The target is ribosome-recycling factor: MLKEIKTKTKERMLKTIQSFYNDIKGIRTGRASASLLDGIVVNIYGGHQKLNQVAGVSVTDNKTLLIKVWDIGVIGEVKNAILNANLNLNPVVEGNTIRIVLPDLTQETRERLVKLLHQFAENARVAIRNIRRDIMEEIERMQENKKISEDDFHNAKKEIQNITDDNIKKIDGELSIKEKDILNY

The starting design is an 89-residue minibinder: SEEEEVEEAKEELEELKTRIRNLYRNLVGLIANEGAPPDNEEKAKATEAQIKAAQAELRKKIDELKAEFPSVSFAELDAIAAGKLTPFQ

Co-folded model of the target and the binder:
């Protein structure tokens, strides 16, 4: 019973953490990275292929991504997959290569991105706290209905708070890393 | 029960919350890549306007729920409609 509550808490908070990571991974720094394209799937050969399975991605001069497509016959599909990824990039086809030039980040743009980053982090922290509140109410009802002892209730509250604090630390840690990356690179 | 009716009403707002979240994700990409494509700055302004419109729509629906359920708190939804939180997915 209490072991199931712990597992439920960890699973719900993990989903929140993963959603937060997904929200902020689209916020790029001032340097080009092949990882910007990691999530792109190309619909070719009657199936779904990851971009890195059908092309080589490399970085030149800090702000240019080059995508060398192994099979030139599918270069249009690769370009379309990049456009459909909603990264708001401008891919240009040059033979069997797609070139993406990333704009420089101004200080004004960096500050706007940091503001959004902090907003996403606060949303994630609020979601974590809401999960804690829901679980605390659940174990309180179990104790009131005498399904768990007072000692078990006390221990469960402490453990739920520890899980909560750990997840808040993960959010705050990732926020700090990402903010430094946005501002410095 | 009133609790069940309130929860059903909050669930009806999930599509609007999802739209707001998706608009914020798109806005991030437009801001990060202003100037390439060249119309990203104009698109960012349009996306911000769409967020404000969706927040106003959410505000209107919250006000209707407050009238129906005057003893119930809608603080999280109020914060989303005011732009103080983005919707969590």
């Amino acid at each position: 019973m209490l072991k199931e509550i712990k597992t439920k808490t960890k699973e719900r908070m993990l989903k929140t953490i993963q959603s937060f990571y997904n929200d902020i991974k689209g916020i790029r720094t001032g340097r080009a990275s092949a990882s910007l394209l990691d999530g792109i799937v190309v619909n070719i050969y009657g199936g779904h292929q990851k971009l890195n399975q059908v092309a080589g991605v490399s970085v030149t001069d800090n702000k240019t991504l080059l995508i060398k497509v192994w099979d030139i016959g599918v270069i249009g599909e690769v370009k379309n997959a990049i456009l459909n990824a909603n990264l708001n990039l401008n891919p240009v086809v040059e033979g069997n290569t797609i070139r993406i030039v990333l704009p420089d980040l101004t200080q004004e743009t960096r500050e706007r991105l940091v503001k959004l980053l902090h907003q996403f982090a606060e949303n994630a922290r609020v979601a974590i706290r809401n999960i804690r509140r829901d679980i605390m109410e659940e174990i309180e009802r179990m104790q009131e209905n005498k399904k768990i002892s007072e000692d078990d209730f006390h221990n469960a509250k402490k453990e739920i708070q520890n899980i909560t604090d750990d997840n808040i630390k993960k959010i705050d840690g990732e926020l700090s890393i990402k903010e430094k990356d946005i501002l410095n690179y | 029960s009133e609790e069940e009716e309130v929860e059903e009403a909050k669930e009806e707002l999930e599509e609007l919350k999802t739209r707001i979240r998706n608009l914020y994700r798109n806005l991030v990409g437009l801001i990060a890549n202003e100037g390439a494509p060249p119309d990203n700055e104009e698109k960012a302004k349009a996306t911000e306007a769409q967020i404000k419109a969706a927040q106003a729509e959410l505000r209107k629906k919250i006000d209707e729920l407050k009238a129906e359920f005057p003893s119930v708190s809608f603080a999280e939804l109020d914060a989303i409609a005011a732009g103080k939180l983005t919707p969590f997915q």

At the outset, the binder's first helix lies against a hydrophobic patch formed by target Ile27, Leu113, Leu116 and Phe120, bordered by Arg28, Arg112 and the loop around Asn88. The binder's tail follows the target helix bearing Gln119 and Asn123. All structures and outcomes here are computed, so experiments might show something different.

## Candidate 1

Honestly, the mutant with asparagine in place of Gly29 and valine in place of Thr86 looks like an improvement in predicted binding. Glycine only grazed the target loop, whereas Asn29, on the first helix, rests against target Leu87 and Asn88 and hydrogen-bonds to the Asn86 backbone. In the tail, Val86 keeps a backbone bond to target Asn123 but loses threonine's side-chain bond. Either substitution could be responsible, and both enter the parent sequence, the best design so far.

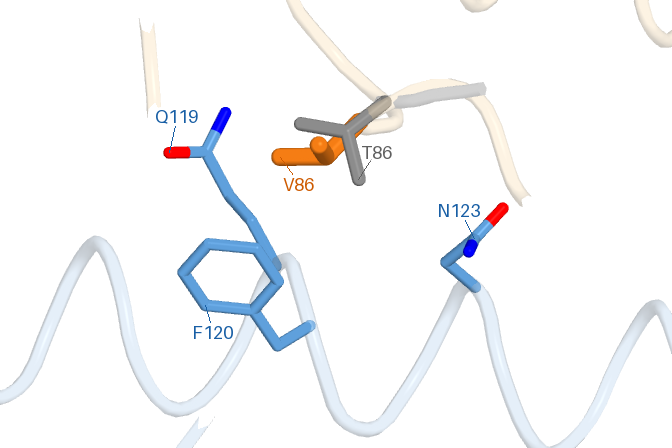
Valine (orange) in place of Thr86 (gray), with target Gln119, Phe120 and Asn123 (blue). The close-ups each come from a single predicted structure, whose polar contacts are dashed; the text follows the consensus of the predictions, so the two can differ.

## Candidate 2

The variant with leucine in place of Glu34, arginine in place of Glu48, aspartate in place of Glu76 and aspartate in place of Lys84 is predicted to perform worse than the parent sequence. Positions 34 and 48 give up salt bridges to target Arg112, and position 76 its hydrogen bond to target Asn130. The binder shifts and its Glu41 picks up that arginine, apparently without compensating.

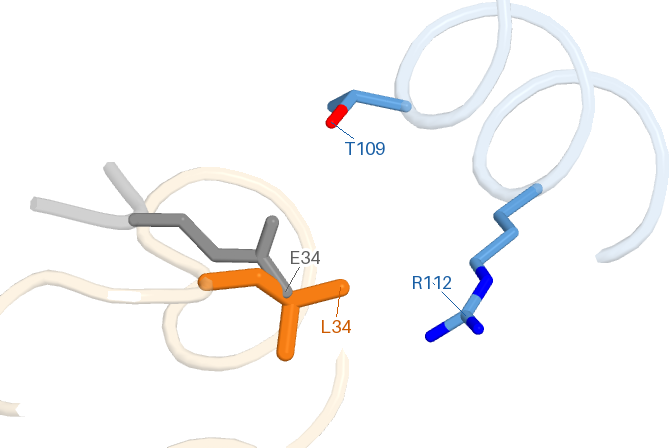
Leucine in place of Glu34, with target Thr109 and Arg112.

## Candidate 3

Carrying threonine in place of Val86 and leucine in place of Phe88, the binder is severely impaired in modelled binding, with no reliable placement. Threonine merely restores the starting residue, so suspicion falls on losing the ring that lay against target Thr16, Ser19, Asn123 and Ala127.

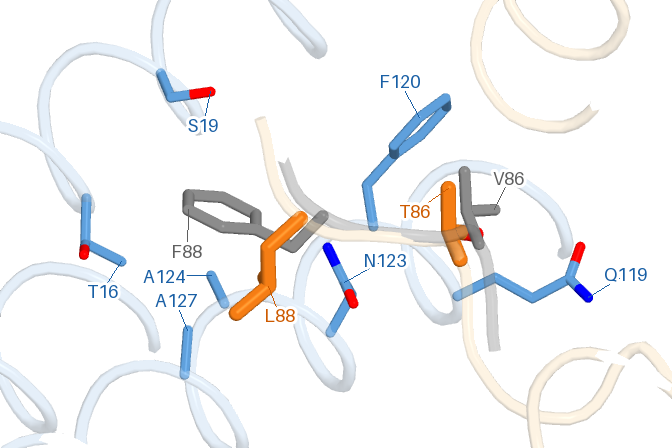
Leucine in place of Phe88 and threonine in place of Val86, overlaid on the earlier pose, with target Thr16, Ser19, Phe120 and Asn123.

## Candidate 4

Here's the takeaway for arginine in place of Lys66, glutamate in place of Ser71 and glycine in place of Ala82: predicted binding improves greatly. None steadily touches the target before or after, so their own contacts don't explain it. The binder resettles, bringing its Tyr24 onto target Phe120 and its Ile31 onto target Leu116. All three are kept.

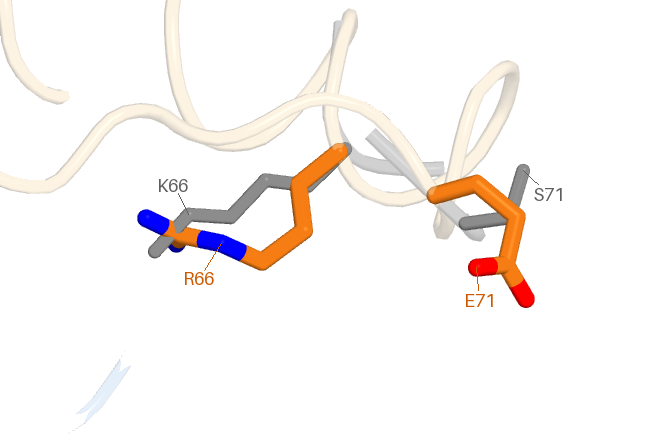
Arginine in place of Lys66 and glutamate in place of Ser71, with the old binder overlaid on the new pose.

## Candidate 5

Combining leucine in place of Pro37, glutamine in place of Arg59, leucine in place of Lys84 and leucine in place of Phe88 is likely an improvement, by prediction. Proline only brushed target Asn88, while the longer Leu37 covers target Asn88, Leu89 and Asn90, a plausible source of the gain. Binder Asp78 also gains a salt bridge to target Arg133. Leu88 is tolerated this time, perhaps because the phenylalanine had already left its original site. All four carry forward.

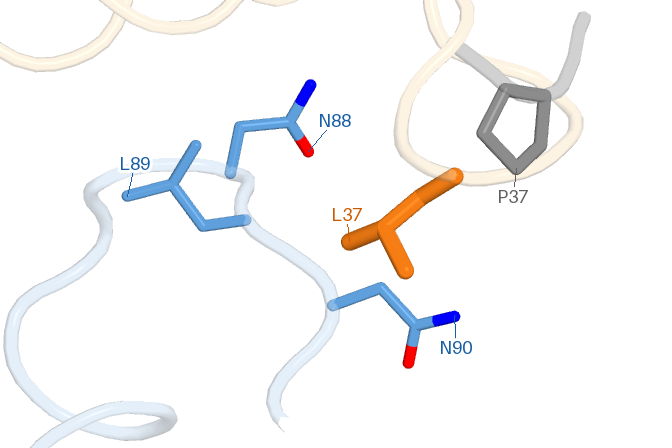
Leucine in place of Pro37, with target Asn88, Leu89 and Asn90 and the old binder overlaid on the new pose.

## Candidate 6

Introduced together, alanine in place of Val28 and glutamate in place of Ala75 leave predicted affinity about the same. Ala28 loses valine's packing against target Ile27 and Phe120. Glu75 keeps alanine's contacts but puts a like charge near target Glu137. Both look unfavorable, so the contacts don't explain the tolerance. Neither is kept.

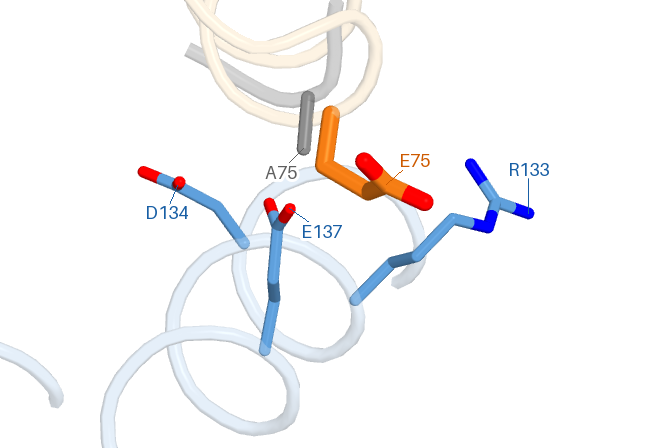
Glutamate in place of Ala75, with target Arg133, Asp134 and Glu137.

## Candidate 7

The mutant with methionine in place of Arg21, methionine in place of Glu34 and tyrosine in place of Leu88 honestly looks like a big step backward in predicted binding. Neutral methionine cannot keep Glu34's salt bridge to target Arg112, but without a trustworthy pose the cause stays open.

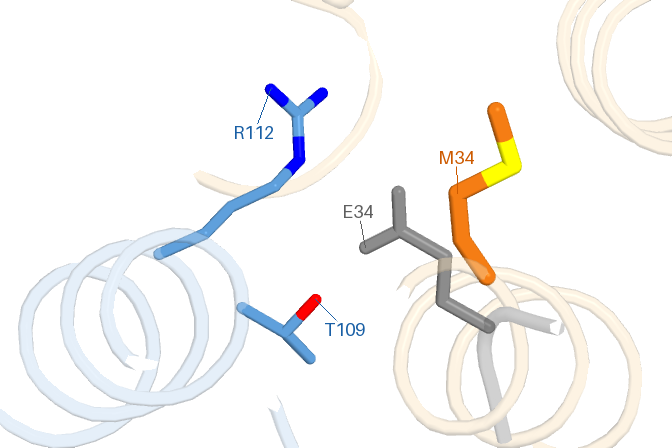
Methionine in place of Glu34, with target Thr109 and Arg112.

## Candidate 8

Against the target, the variant with proline in place of Ala9 and methionine in place of Tyr24 is predicted to perform far worse, and finds no convincing pose. Proline may disrupt the first helix, while methionine removes the ring that spanned target Leu116, Gln119 and Phe120.

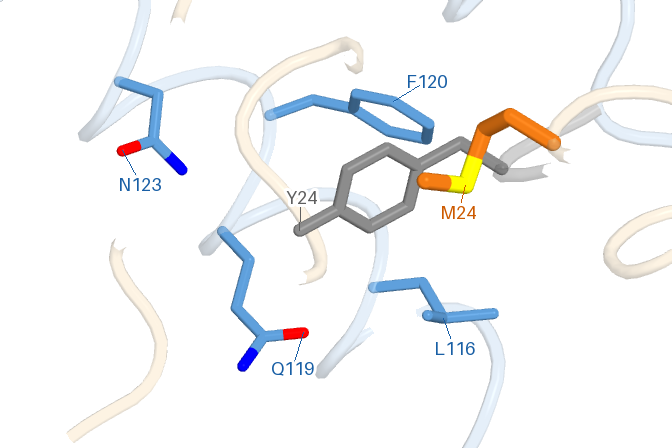
Methionine in place of Tyr24, with target Leu116, Gln119 and Phe120.

## Candidate 9

Carrying arginine in place of Tyr24, valine in place of Leu27, threonine in place of Ile31 and lysine in place of Glu76, the binder is heavily impaired in computed binding. Arg24 retains only target Phe120, and Thr31 only target Leu113. Thinner, more polar coverage of the patch probably outweighs Lys76's new backbone bond to target Asp134.

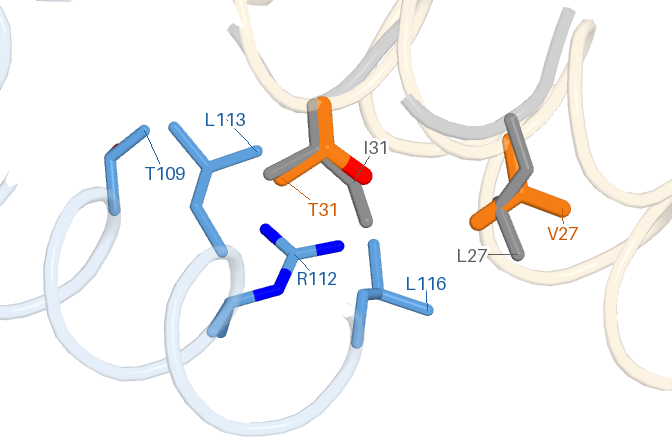
Threonine in place of Ile31 and valine in place of Leu27, with target Arg112, Leu113 and Leu116.

## Candidate 10

Here's the takeaway for aspartate in place of Asn26, proline in place of Glu34, glutamate in place of Ala46 and alanine in place of Phe74: predicted binding holds roughly steady. The salt bridge to target Arg112 disappears, so it seems dispensable in this combination. A new backbone bond from binder Gln89 to target Lys115 may compensate. The parent sequence stays.

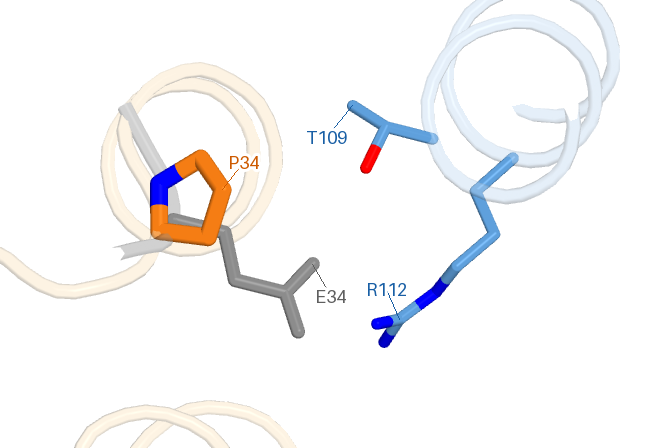
Proline in place of Glu34, with target Thr109 and Arg112.

## Candidate 11

Threonine in place of Tyr24 with histidine in place of Glu76 is predicted to be a major setback. Threonine still meets target Phe120 but seems too short for Leu116 and Gln119. Glu76 had little contact to lose, though nearby binder Asp78 drops its salt bridge to target Arg133.

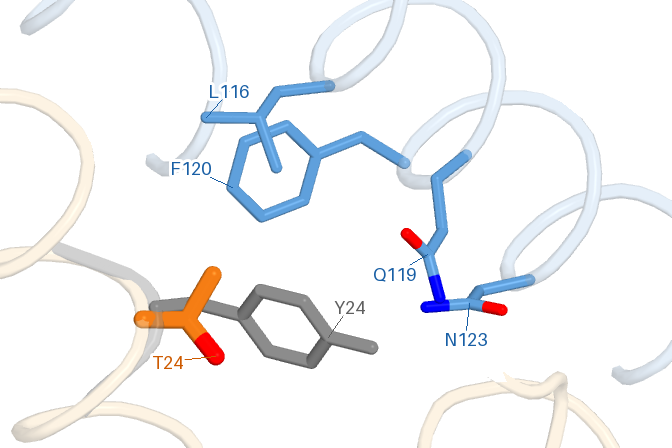
Threonine in place of Tyr24, with target Leu116, Gln119 and Phe120.

## Candidate 12

Introduced into the binder, aspartate in place of Asn26 and alanine in place of Glu34 give a badly compromised predicted affinity. Candidate 10 also had Asp26 and lacked the bridge to target Arg112, so those changes alone are a poor explanation. Here binder Asn29 also lets go of target Asn86 and Leu87. Perhaps proline steadies the binder's loop in a way alanine cannot.

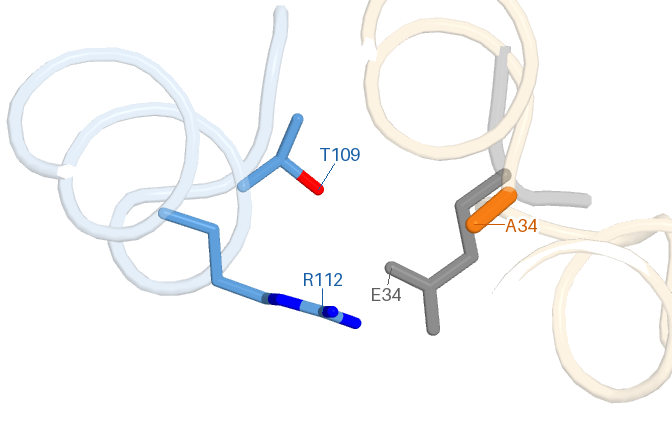
Alanine in place of Glu34, with target Thr109 and Arg112.

## Candidate 13

Honestly, the mutant with threonine in place of Tyr24 and valine in place of Ile31 looks like a large step backward in modelled binding. Both smaller side chains lose target Leu116, which suggests that reach across this patch matters.

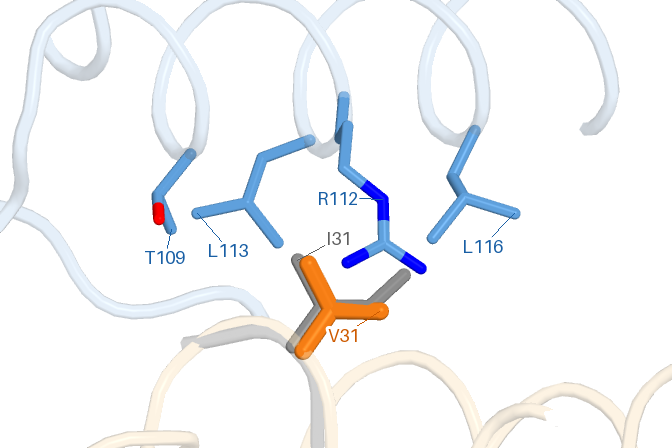
Valine in place of Ile31, with target Arg112, Leu113 and Leu116.

## Candidate 14

The variant with isoleucine in place of Tyr24, tyrosine in place of Ala32 and histidine in place of Gly82 is expected to perform far worse than the parent sequence. Ile24 keeps only target Phe120, and His82 makes no lasting contact. Tyr32 reaches target Leu105 but loses the backbone bond to target Arg28, and its bulk may be why the binder shifts.

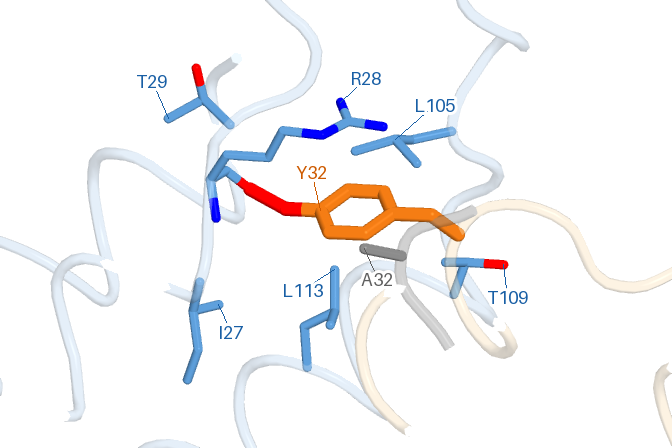
Tyrosine in place of Ala32, with target Arg28, Leu105 and Leu113.

## Candidate 15

Carrying leucine in place of Gly83 and serine in place of Gln89, the binder is greatly impaired in predicted binding. Glycine skimmed target Asn123, Val126 and Ala127, whereas leucine finds no steady partner, possibly for lack of room. Position 89 also loses its backbone bond to target Gln119.

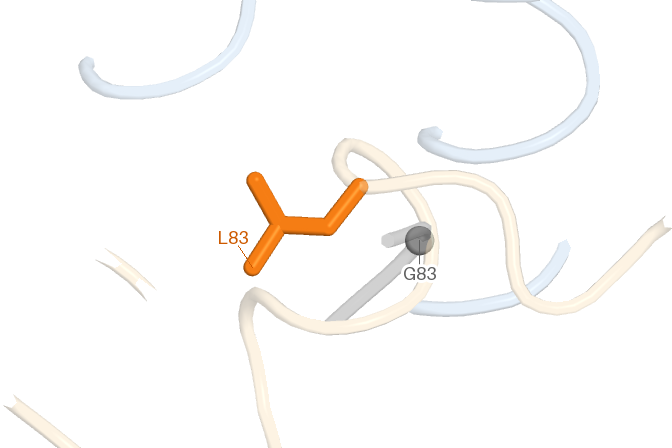
Leucine in place of Gly83, with the old binder overlaid on the new pose.

## Candidate 16

The takeaway for threonine in place of Gly83 and phenylalanine in place of Val86 is that computed binding deteriorates sharply. Thr83 gains a backbone bond to target Asn123, but Phe86 abandons valine's packing against target Asn123 and Val126. The added bulk may unseat the tail.

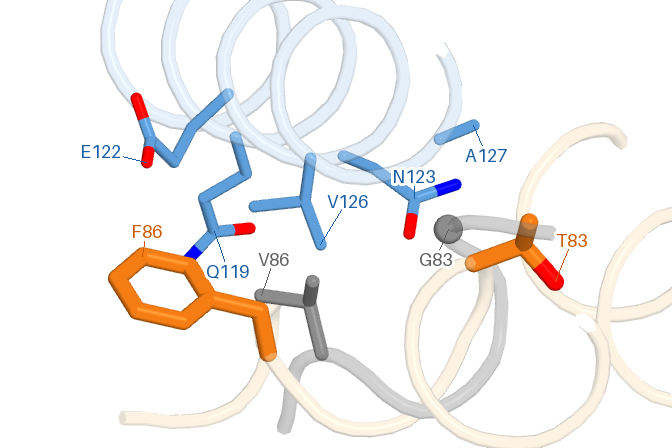
Phenylalanine in place of Val86 and threonine in place of Gly83, with target Asn123, Val126 and Ala127.

## Candidate 17

Combining lysine in place of Val28, serine in place of Asn33, methionine in place of Glu34 and phenylalanine in place of Glu76 is a severe predicted setback, with no dependable pose. Lysine would bring charge into the hydrophobic patch, and serine may be too short for Asn33's hydrogen bonds to target Arg28 and Leu87. No single substitution can be blamed.

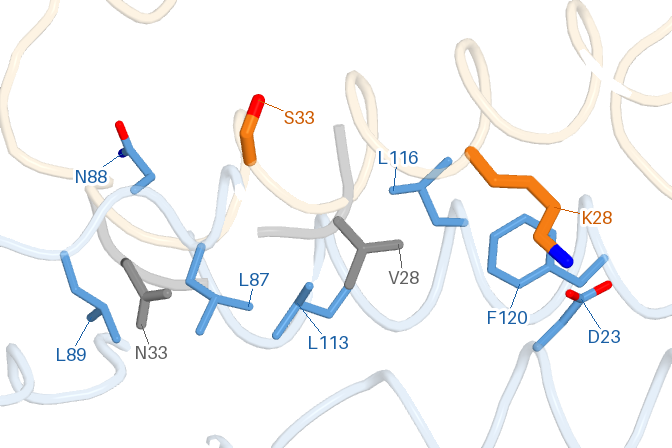
Lysine in place of Val28 and serine in place of Asn33, overlaid on the earlier pose, with target Leu87, Leu116 and Phe120.

## What this target wants

The best design is candidate 5, which also carries the substitutions of candidates 1 and 4 and is predicted to bind far better than the start: SEEEEVEEAKEELEELKTRIRNLYRNLVNLIANEGALPDNEEKAKATEAQIKAAQAELQKKIDELRAEFPEVSFAELDAIAGGLLVPLQ

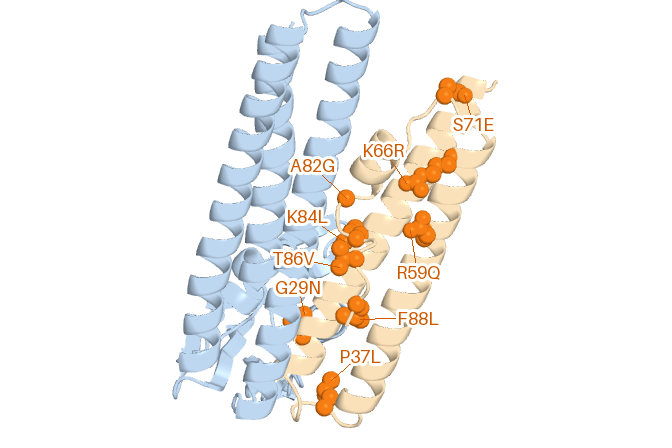
The final complex, with the target pale blue, the binder pale orange and side chains that differ from the start as orange spheres.

The predictions favor a helix that covers target Ile27, Leu113, Leu116 and Phe120 with binder Tyr24, Leu27, Val28 and Ile31. Every candidate replacing Tyr24 or shrinking Ile31 fares far worse, though always alongside other substitutions. Position 28 tolerates alanine in one pairing.

Beside that patch, they favor asparagines at binder positions 29 and 33 to bond with the target loop's backbone, a small residue at 32, and leucine at 37. Glutamate at 34 suits target Arg112, and only the proline-bearing candidate replaces it without a predicted loss.

Farther along, binder Asp78 pairs with target Arg133, binder Val86 sits on target Asn123 and Val126, and the tail's backbone bonds to target Gln119. The predictions argue against bulk at binder positions 82, 83 and 86, charge on the hydrophobic face, and proline within the first helix.